# Nanobody variants against the copper chaperone CopZ

The target was the copper chaperone CopZ from the Terrabacteria group.

Target sequence: MTTASTDRTTTTTTATTRTTLRAEGFSCPSCVAKIEKQVGRLAGVEAVTVHFASARIEVDHDETRVSVDDLVAAVAKAGYTARPAAF

Starting nanobody, numbered sequentially rather than by an antibody scheme: QGQLVESGGGLVQPGGSLRLSCADAGSNDNYLAMGWYRQAPGKERELVARILSSGFILYADFVKGRFTISRDNAKSTLYLQMNSLKPEDTAMYYCAKLVFADPYGSLKYWGQGTRVTVSA

Structure prediction before any mutation:
Amino acid sequence: MTTASTDRTTTTTTATTRTTLRAEGFSCPSCVAKIEKQVGRLAGVEAVTVHFASARIEVDHDETRVSVDDLVAAVAKAGYTARPAAF
Amino acid sequence: QGQLVESGGGLVQPGGSLRLSCADAGSNDNYLAMGWYRQAPGKERELVARILSSGFILYADFVKGRFTISRDNAKSTLYLQMNSLKPEDTAMYYCAKLVFADPYGSLKYWGQGTRVTVSA
Repeated sequence: MTTASTDRTTTTTTATTRTTLRAEGFSCPSCVAKIEKQVGRLAGVEAVTVHFASARIEVDHDETRVSVDDLVAAVAKAGYTARPAAF
Repeated sequence: QGQLVESGGGLVQPGGSLRLSCADAGSNDNYLAMGWYRQAPGKERELVARILSSGFILYADFVKGRFTISRDNAKSTLYLQMNSLKPEDTAMYYCAKLVFADPYGSLKYWGQGTRVTVSA
């Protein structure tokens, strides 16, 4: 039997990706809770961090279950436009 | 490091209450989120409740106000108060912690689980 390494690299840790979005039109602190709720309810989202002052949304997620496009759409449901950003 | 130990499970009658605890022995202020998940035999593990480090709380729809998640930061312990328990709440309950790893990813740690049985 050839050596197999596939399962030993994924036992207790989930590969989560952090996506940063830049939001437009943050007008009040209540947008934080709206975004946390709309994004956080998506299956595959593990955490949402909203930086109100810099208009940044950091999402830790499983890309195989929820894509960046899904995240943008969820932010839109909360009432804001967001785009992927490096920072 | 990320060691989680659940307790408080057991056998309870319908309508009863249990309080689950999750001790975070490897406590680290760098966590992003903690939560409770459950898995019934033959089913996928599902989210019950999550608390972000910001304090924001999310419950699964089936909770319907019956459960309350909380965290005692001084003791580094996560709780799940379960009231009005139903037979369908019977499952293995797991604590999970999401910890910052680097700018591009995070690590999720799981406890061993504690069994909750609600007998009809």

Every structure and binding outcome here was computed, and none was measured.

Design 1. We begin with p.Ala33Pro, p.Phe100Pro and p.Tyr104His in the starting nanobody, our initial reference. Its Ala33 had grazed target Glu46 and Ala47, while Phe100 rested against target Arg18 and Tyr104 paired with that arginine backbone to backbone. This binder was predicted to bind more weakly than the reference. No reliable pose emerged; the prolines may have distorted their loops, but neither was tested alone.

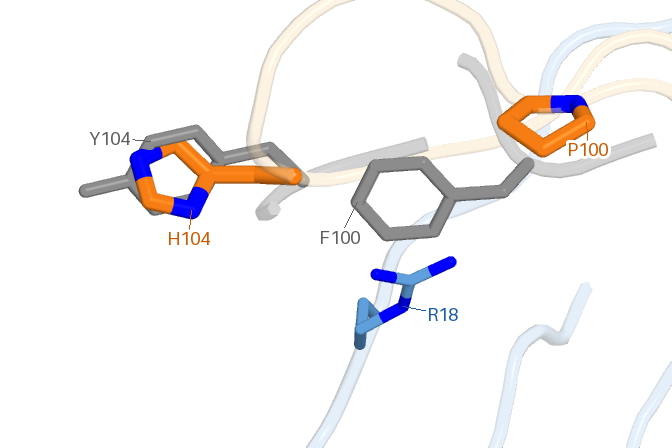
Substitutions p.Tyr104His and p.Phe100Pro near target Arg18, with old side chains gray, new ones orange and target residues blue. Throughout, dashed lines are the polar contacts of just the one model drawn; the text goes by what most predictions agree on, which may be fewer bonds.

Design 2. Next came p.Leu32Trp, p.Ser106Asn and p.Lys108His. Binder Leu32 had made only glancing contact, Ser106 hydrogen-bonded to target Thr16 and Asp60, and Lys108 formed a salt bridge with target Glu46. Per the model, binding moved sharply downward from the reference. The binder could not be placed confidently, so disruption of those polar contacts was only a plausible explanation.

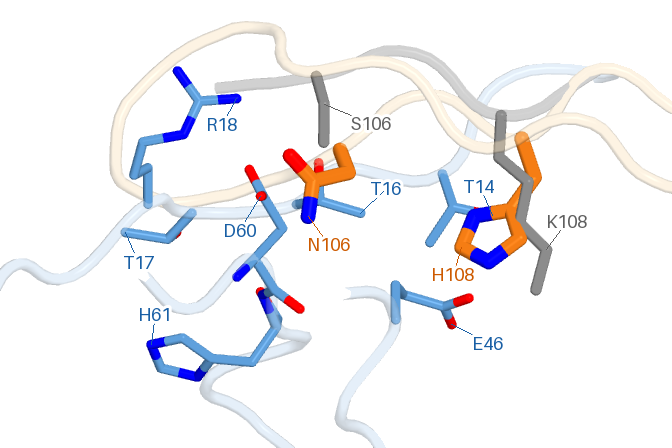
Substitutions p.Ser106Asn and p.Lys108His, overlaid on the reference pose, with target Thr14, Thr16, Glu46 and Asp60.

Design 3. Three leucines changed through p.Leu32Tyr, p.Leu98Tyr and p.Leu107Ile. Binder Leu32 had skimmed the target, Leu98 lay against target Glu46, Ala47 and Asp60, and Leu107 against target Thr13. Placed in the reference, these substitutions shifted predicted binding very unfavorably. Two bulky rings may have crowded the interface, though there was no trustworthy pose to check.

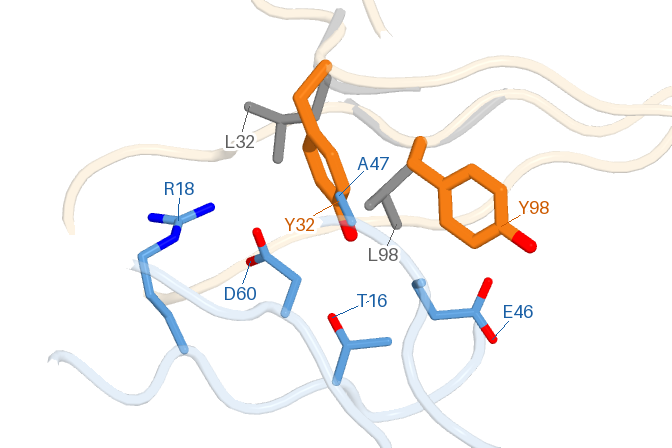
Substitutions p.Leu98Tyr and p.Leu32Tyr, overlaid on the reference pose, with target Arg18, Glu46, Ala47 and Asp60.

Design 4. A single substitution, p.Leu107His, was evaluated where the binder's CDR3 loop had leaned on target Thr13. This binder was expected to bind far more weakly than the reference. Its pose was uncertain, but a flat, polar ring probably stood in poorly for leucine's aliphatic packing along the target strand.

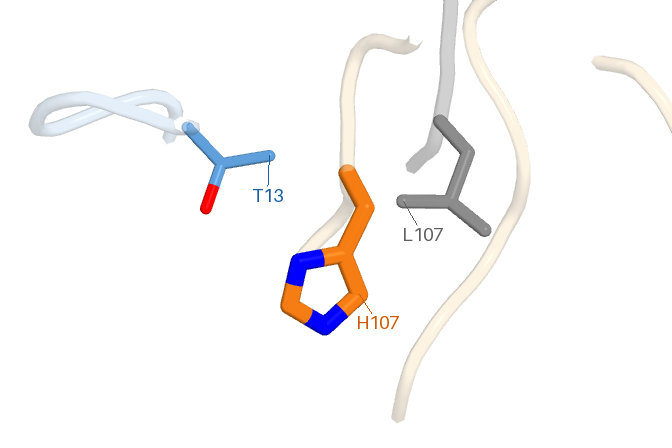
Substitution p.Leu107His beside target Thr13.

Design 5. This design combined p.Phe56Trp, p.Leu98Met and p.Tyr104Asp. Binder Phe56 had covered Glu36 and Lys37 on a target helix, Leu98 met target Glu46, Ala47 and Asp60, and Tyr104 paired with target Arg18. Modelled binding moved downward relative to the reference. Without a dependable pose, the contacts could not explain why.

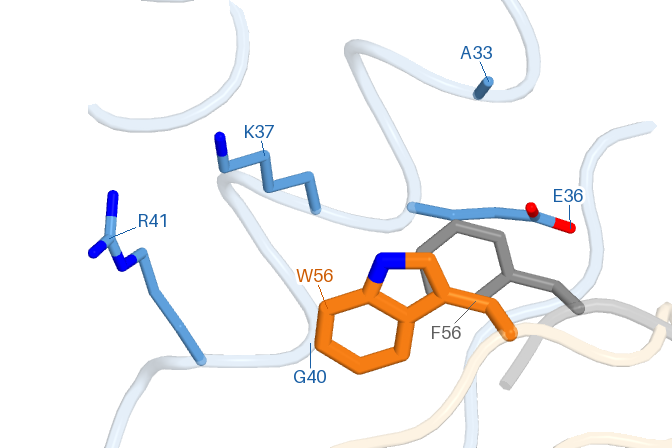
Substitution p.Phe56Trp with target Ala33, Glu36, Lys37, Gly40 and Arg41.

Design 6. Here the substitutions were p.Phe56Val, p.Leu98Gln and p.Phe100Ile. The old side chains had touched, respectively, the target's helix, its Glu46 patch and its Arg18. Introduced into the reference, the trio shifted computed binding very unfavorably. No convincing pose was found; trading two aromatic rings for smaller groups may have removed needed packing surface.

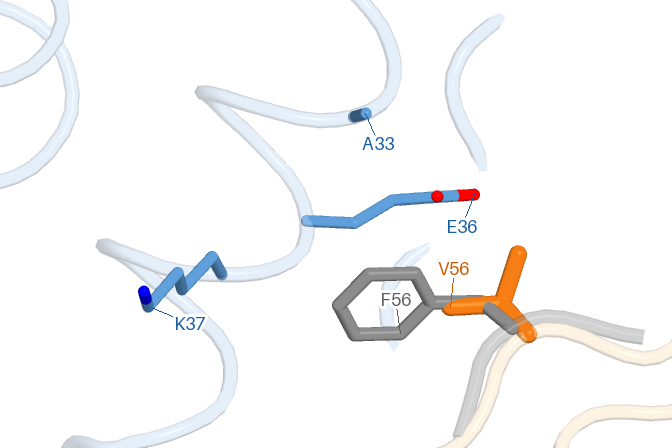
Substitution p.Phe56Val, overlaid on the reference pose, with target Ala33, Glu36 and Lys37.

Design 7. Then p.Gly105Arg was evaluated, at a CDR3 glycine that had brushed target Thr16 and Arg18. This binder was predicted to bind far more strongly, and it became the reference. Yet the arginine only grazed target Thr16, Thr17 and Arg18, and binder Asp102 lost its backbone hydrogen bond to target Arg18. These contacts did not explain the gain. Because glycine is unusually flexible, replacing it may have steadied the loop against the target strand.

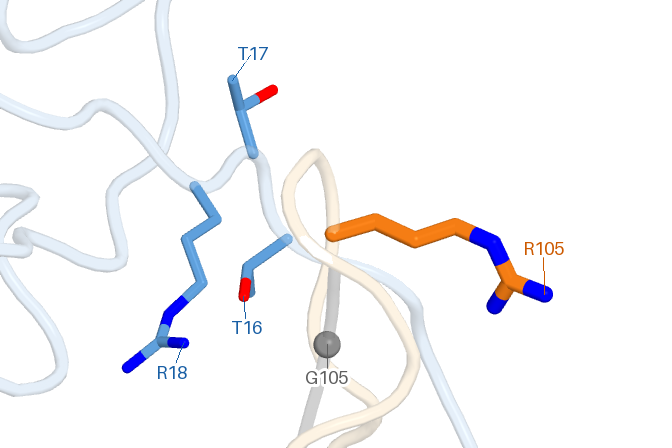
Substitution p.Gly105Arg beside target Thr16, Thr17 and Arg18.

Design 8. With binder Arg105 carried forward, p.Lys108Asn replaced a lysine that had paired with the backbone of target Thr14 and salt-bridged target Glu46. Per the model, binding fell far below the reference. Asparagine kept the backbone pairing but offered Glu46 only a hydrogen bond. Binder Trp110 gained a hydrogen bond to target Thr14, but binder Arg50 lost its own bridge to Glu46, and binder Leu52 and Ser54 let go of target Glu36. A long, positive side chain here probably anchored the wider interface.

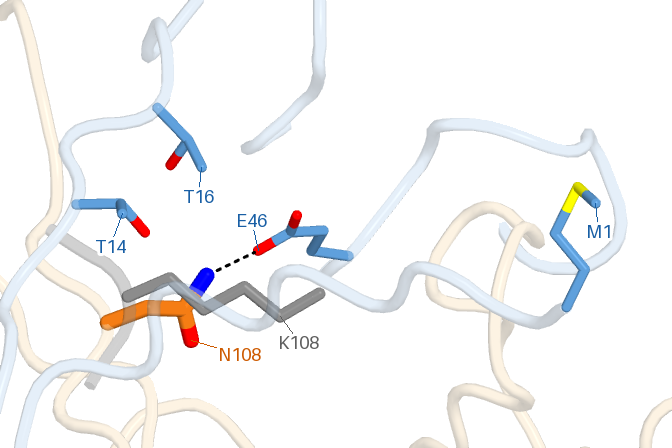
Substitution p.Lys108Asn with target Thr14, Thr16 and Glu46.

Design 9. Substitutions p.Ser106Val, p.Leu107Val and p.Tyr109Gly came together. In the reference, Ser106 hydrogen-bonded to target Thr16 and Asp60, Leu107 now rested on target Ala15, and Tyr109 on target Thr11 and Thr13. The set shifted predicted binding very unfavorably. The pose was unresolved, but losing a hydroxyl and trimming two packing side chains plausibly loosened CDR3.

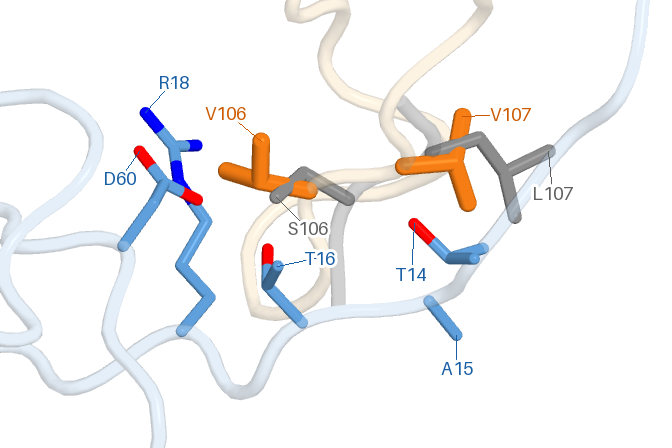
Substitutions p.Ser106Val and p.Leu107Val, overlaid on the reference pose, with target Ala15, Thr16 and Asp60.

Design 10. Next, p.Tyr104Ser was evaluated at the position whose backbone paired with target Arg18. This binder was expected to bind about as strongly as the reference, which was retained. Serine preserved the pairing, while binder Leu98 gained packing against target Ala47, and binder Ser106 against target Arg18. The ring appeared dispensable, as would suit a main-chain contact.

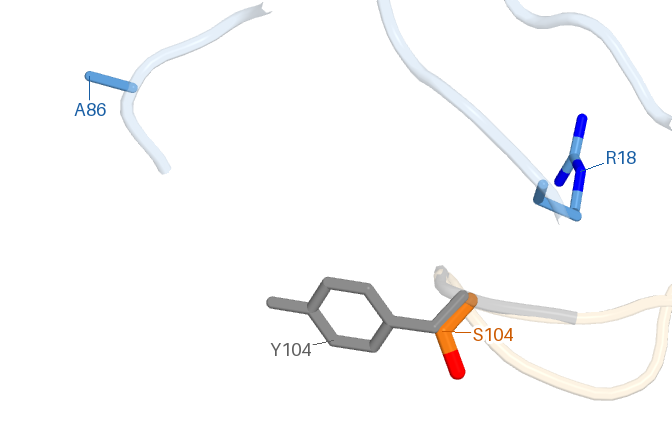
Substitution p.Tyr104Ser near target Arg18 and Ala86.

Design 11. In CDR2, p.Leu52Met changed a leucine seated against target Glu36 and Ala47. Per the model, binding moved neither appreciably up nor down, and the reference stayed. Methionine lay against target Ala47 and Val48 instead, apparently exchanging one packing contact for another of similar worth.

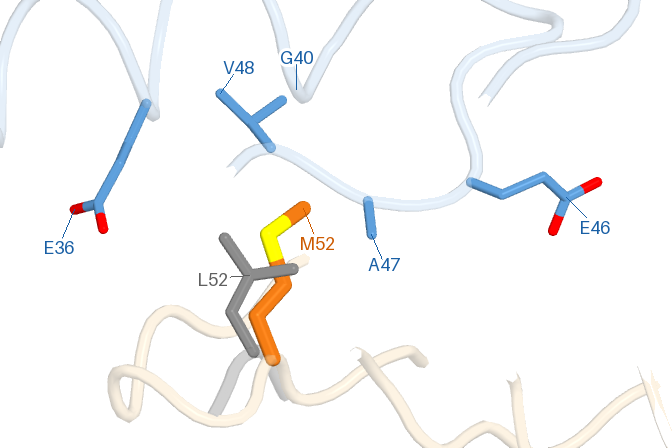
Substitution p.Leu52Met with target Glu36, Ala47 and Val48.

Design 12. With p.Phe56Lys, a positive charge replaced the ring lying across target Glu36 and Lys37. Placed in the reference, it shifted modelled binding very unfavorably. Lysine did form a salt bridge with Glu36, but packing against Lys37 disappeared. Binder Leu52 and Ser54 also lost their contacts with target Glu36, and binder Arg50 its bridge to target Glu46. This helix seemed to reward broad packing over an extra charge pair.

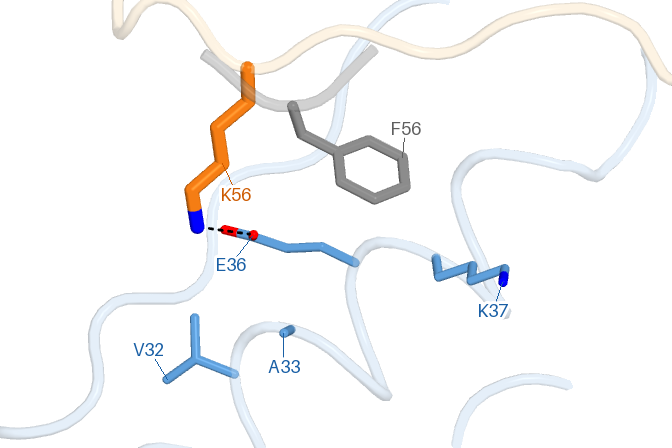
Substitution p.Phe56Lys with target Val32, Ala33, Glu36 and Lys37.

Design 13. Then p.Arg105Tyr was evaluated, where arginine had lightly touched target Thr16, Thr17 and Arg18. Predicted binding was about as strong as that of the reference, which kept its arginine. Tyrosine brushed the same residues plus target Met1 and Ala15, while binder Ser106 and Leu107 gained packing against target Arg18 and Thr13, respectively. The earlier gain therefore probably owed more to removing glycine than to adding charge.

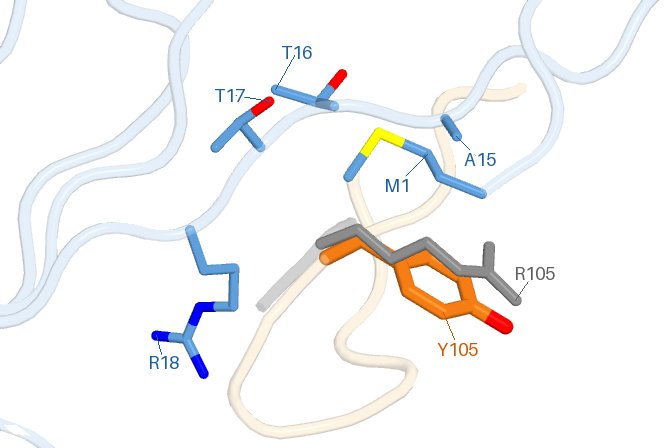
Substitution p.Arg105Tyr with target Met1, Ala15, Thr16, Thr17 and Arg18.

Design 14. This design joined p.Leu52Tyr, p.Phe100Pro and p.Arg105Gly. Binder Leu52 had contacted target Glu36 and Ala47, Phe100 leaned on target Arg18, and Arg105 skimmed that same strand. Computed binding moved steeply downward from the reference, leaving no credible pose. Restoring glycine likely contributed, although the other substitutions could also have hurt.

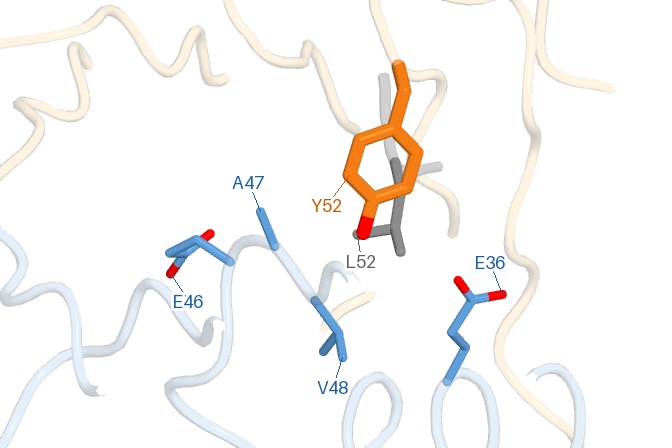
Substitution p.Leu52Tyr with target Glu36, Glu46, Ala47 and Val48.

Design 15. Substitutions p.Ala101Leu, p.Tyr104His and p.Leu107Val all fell in CDR3. Binder Ala101 had no consistent target contact, Tyr104 paired with target Arg18, and Leu107 sat against target Ala15. Added to the reference, they shifted predicted binding unfavorably. Binder Leu101 still made no steady contact, His104 kept the pairing, and Val107 met target Thr13 instead of Ala15. The shorter valine was a reasonable suspect, but its effect was not isolated.

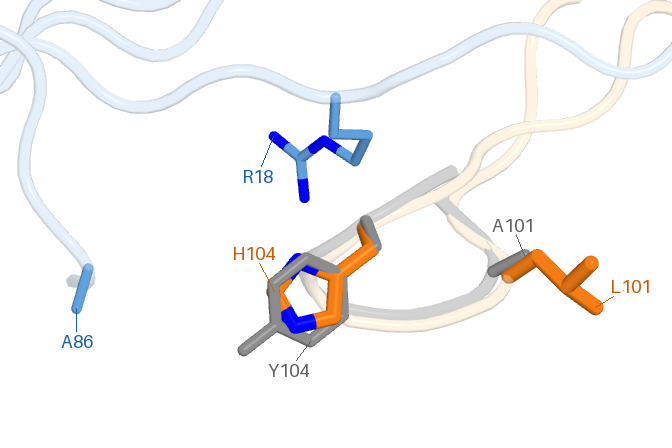
Substitutions p.Tyr104His and p.Ala101Leu with target Arg18 and Ala86.

Design 16. Here p.Leu58Tyr, p.Tyr104Trp and p.Tyr109Val were evaluated together. In the reference, Leu58 only grazed target Gly40 and Arg41, Tyr104 paired with target Arg18, and Tyr109 covered target Thr11 and Thr13. This binder was predicted to bind more strongly and became the reference. Its Tyr58 lay against target Glu36 and Gly40 and hydrogen-bonded to the Glu36 backbone, while its Phe56 reached target Ala33. Binder Trp104 kept the pairing, and Val109 merely brushed target Thr12 and Thr13. Fuller coverage of the helix may explain the gain, though no substitution could be credited alone.

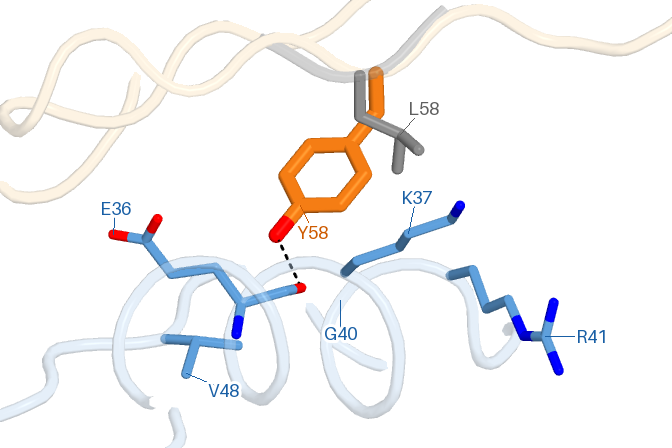
Substitution p.Leu58Tyr with target Glu36, Lys37, Gly40 and Arg41.

Design 16 ranked best overall, carrying p.Leu58Tyr, p.Tyr104Trp, p.Gly105Arg and p.Tyr109Val. Its predicted binding was far stronger than the starting nanobody's, and its interface was modelled with moderate confidence.

Final sequence: QGQLVESGGGLVQPGGSLRLSCADAGSNDNYLAMGWYRQAPGKERELVARILSSGFIYYADFVKGRFTISRDNAKSTLYLQMNSLKPEDTAMYYCAKLVFADPWRSLKVWGQGTRVTVSA

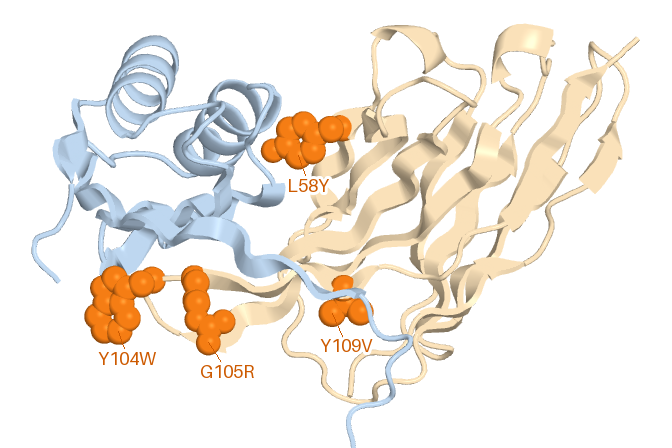
The whole final complex, with the target pale blue, the binder pale orange and side chains that differ from the start as orange spheres.

So what did CopZ want from a binder? Around target Glu46, the predictions favored positive charges at binder Arg50 and Lys108, supported by a hydrogen bond from Tyr37 and packing from Leu98. On the helix bearing target Glu36, they favored aromatic rings at binder positions 56 and 58 and a small hydrogen-bonding residue, Ser54, with leucine or methionine nearby at 52.

Along the target strand from Thr12 to Arg18, the favored binder paired its backbone through positions 104, 106, 108 and 110. It kept Phe100 and Leu107 for packing, and the Ser106 hydroxyl for target Asp60. Binder position 104 tolerated very different side chains, and 105 accepted arginine or tyrosine. The clearest things to avoid in the binder, by these predictions, were glycine at 105, histidine at 107, asparagine at 108 and lysine at 56. Loop prolines also fared poorly, but only ever appeared alongside other substitutions.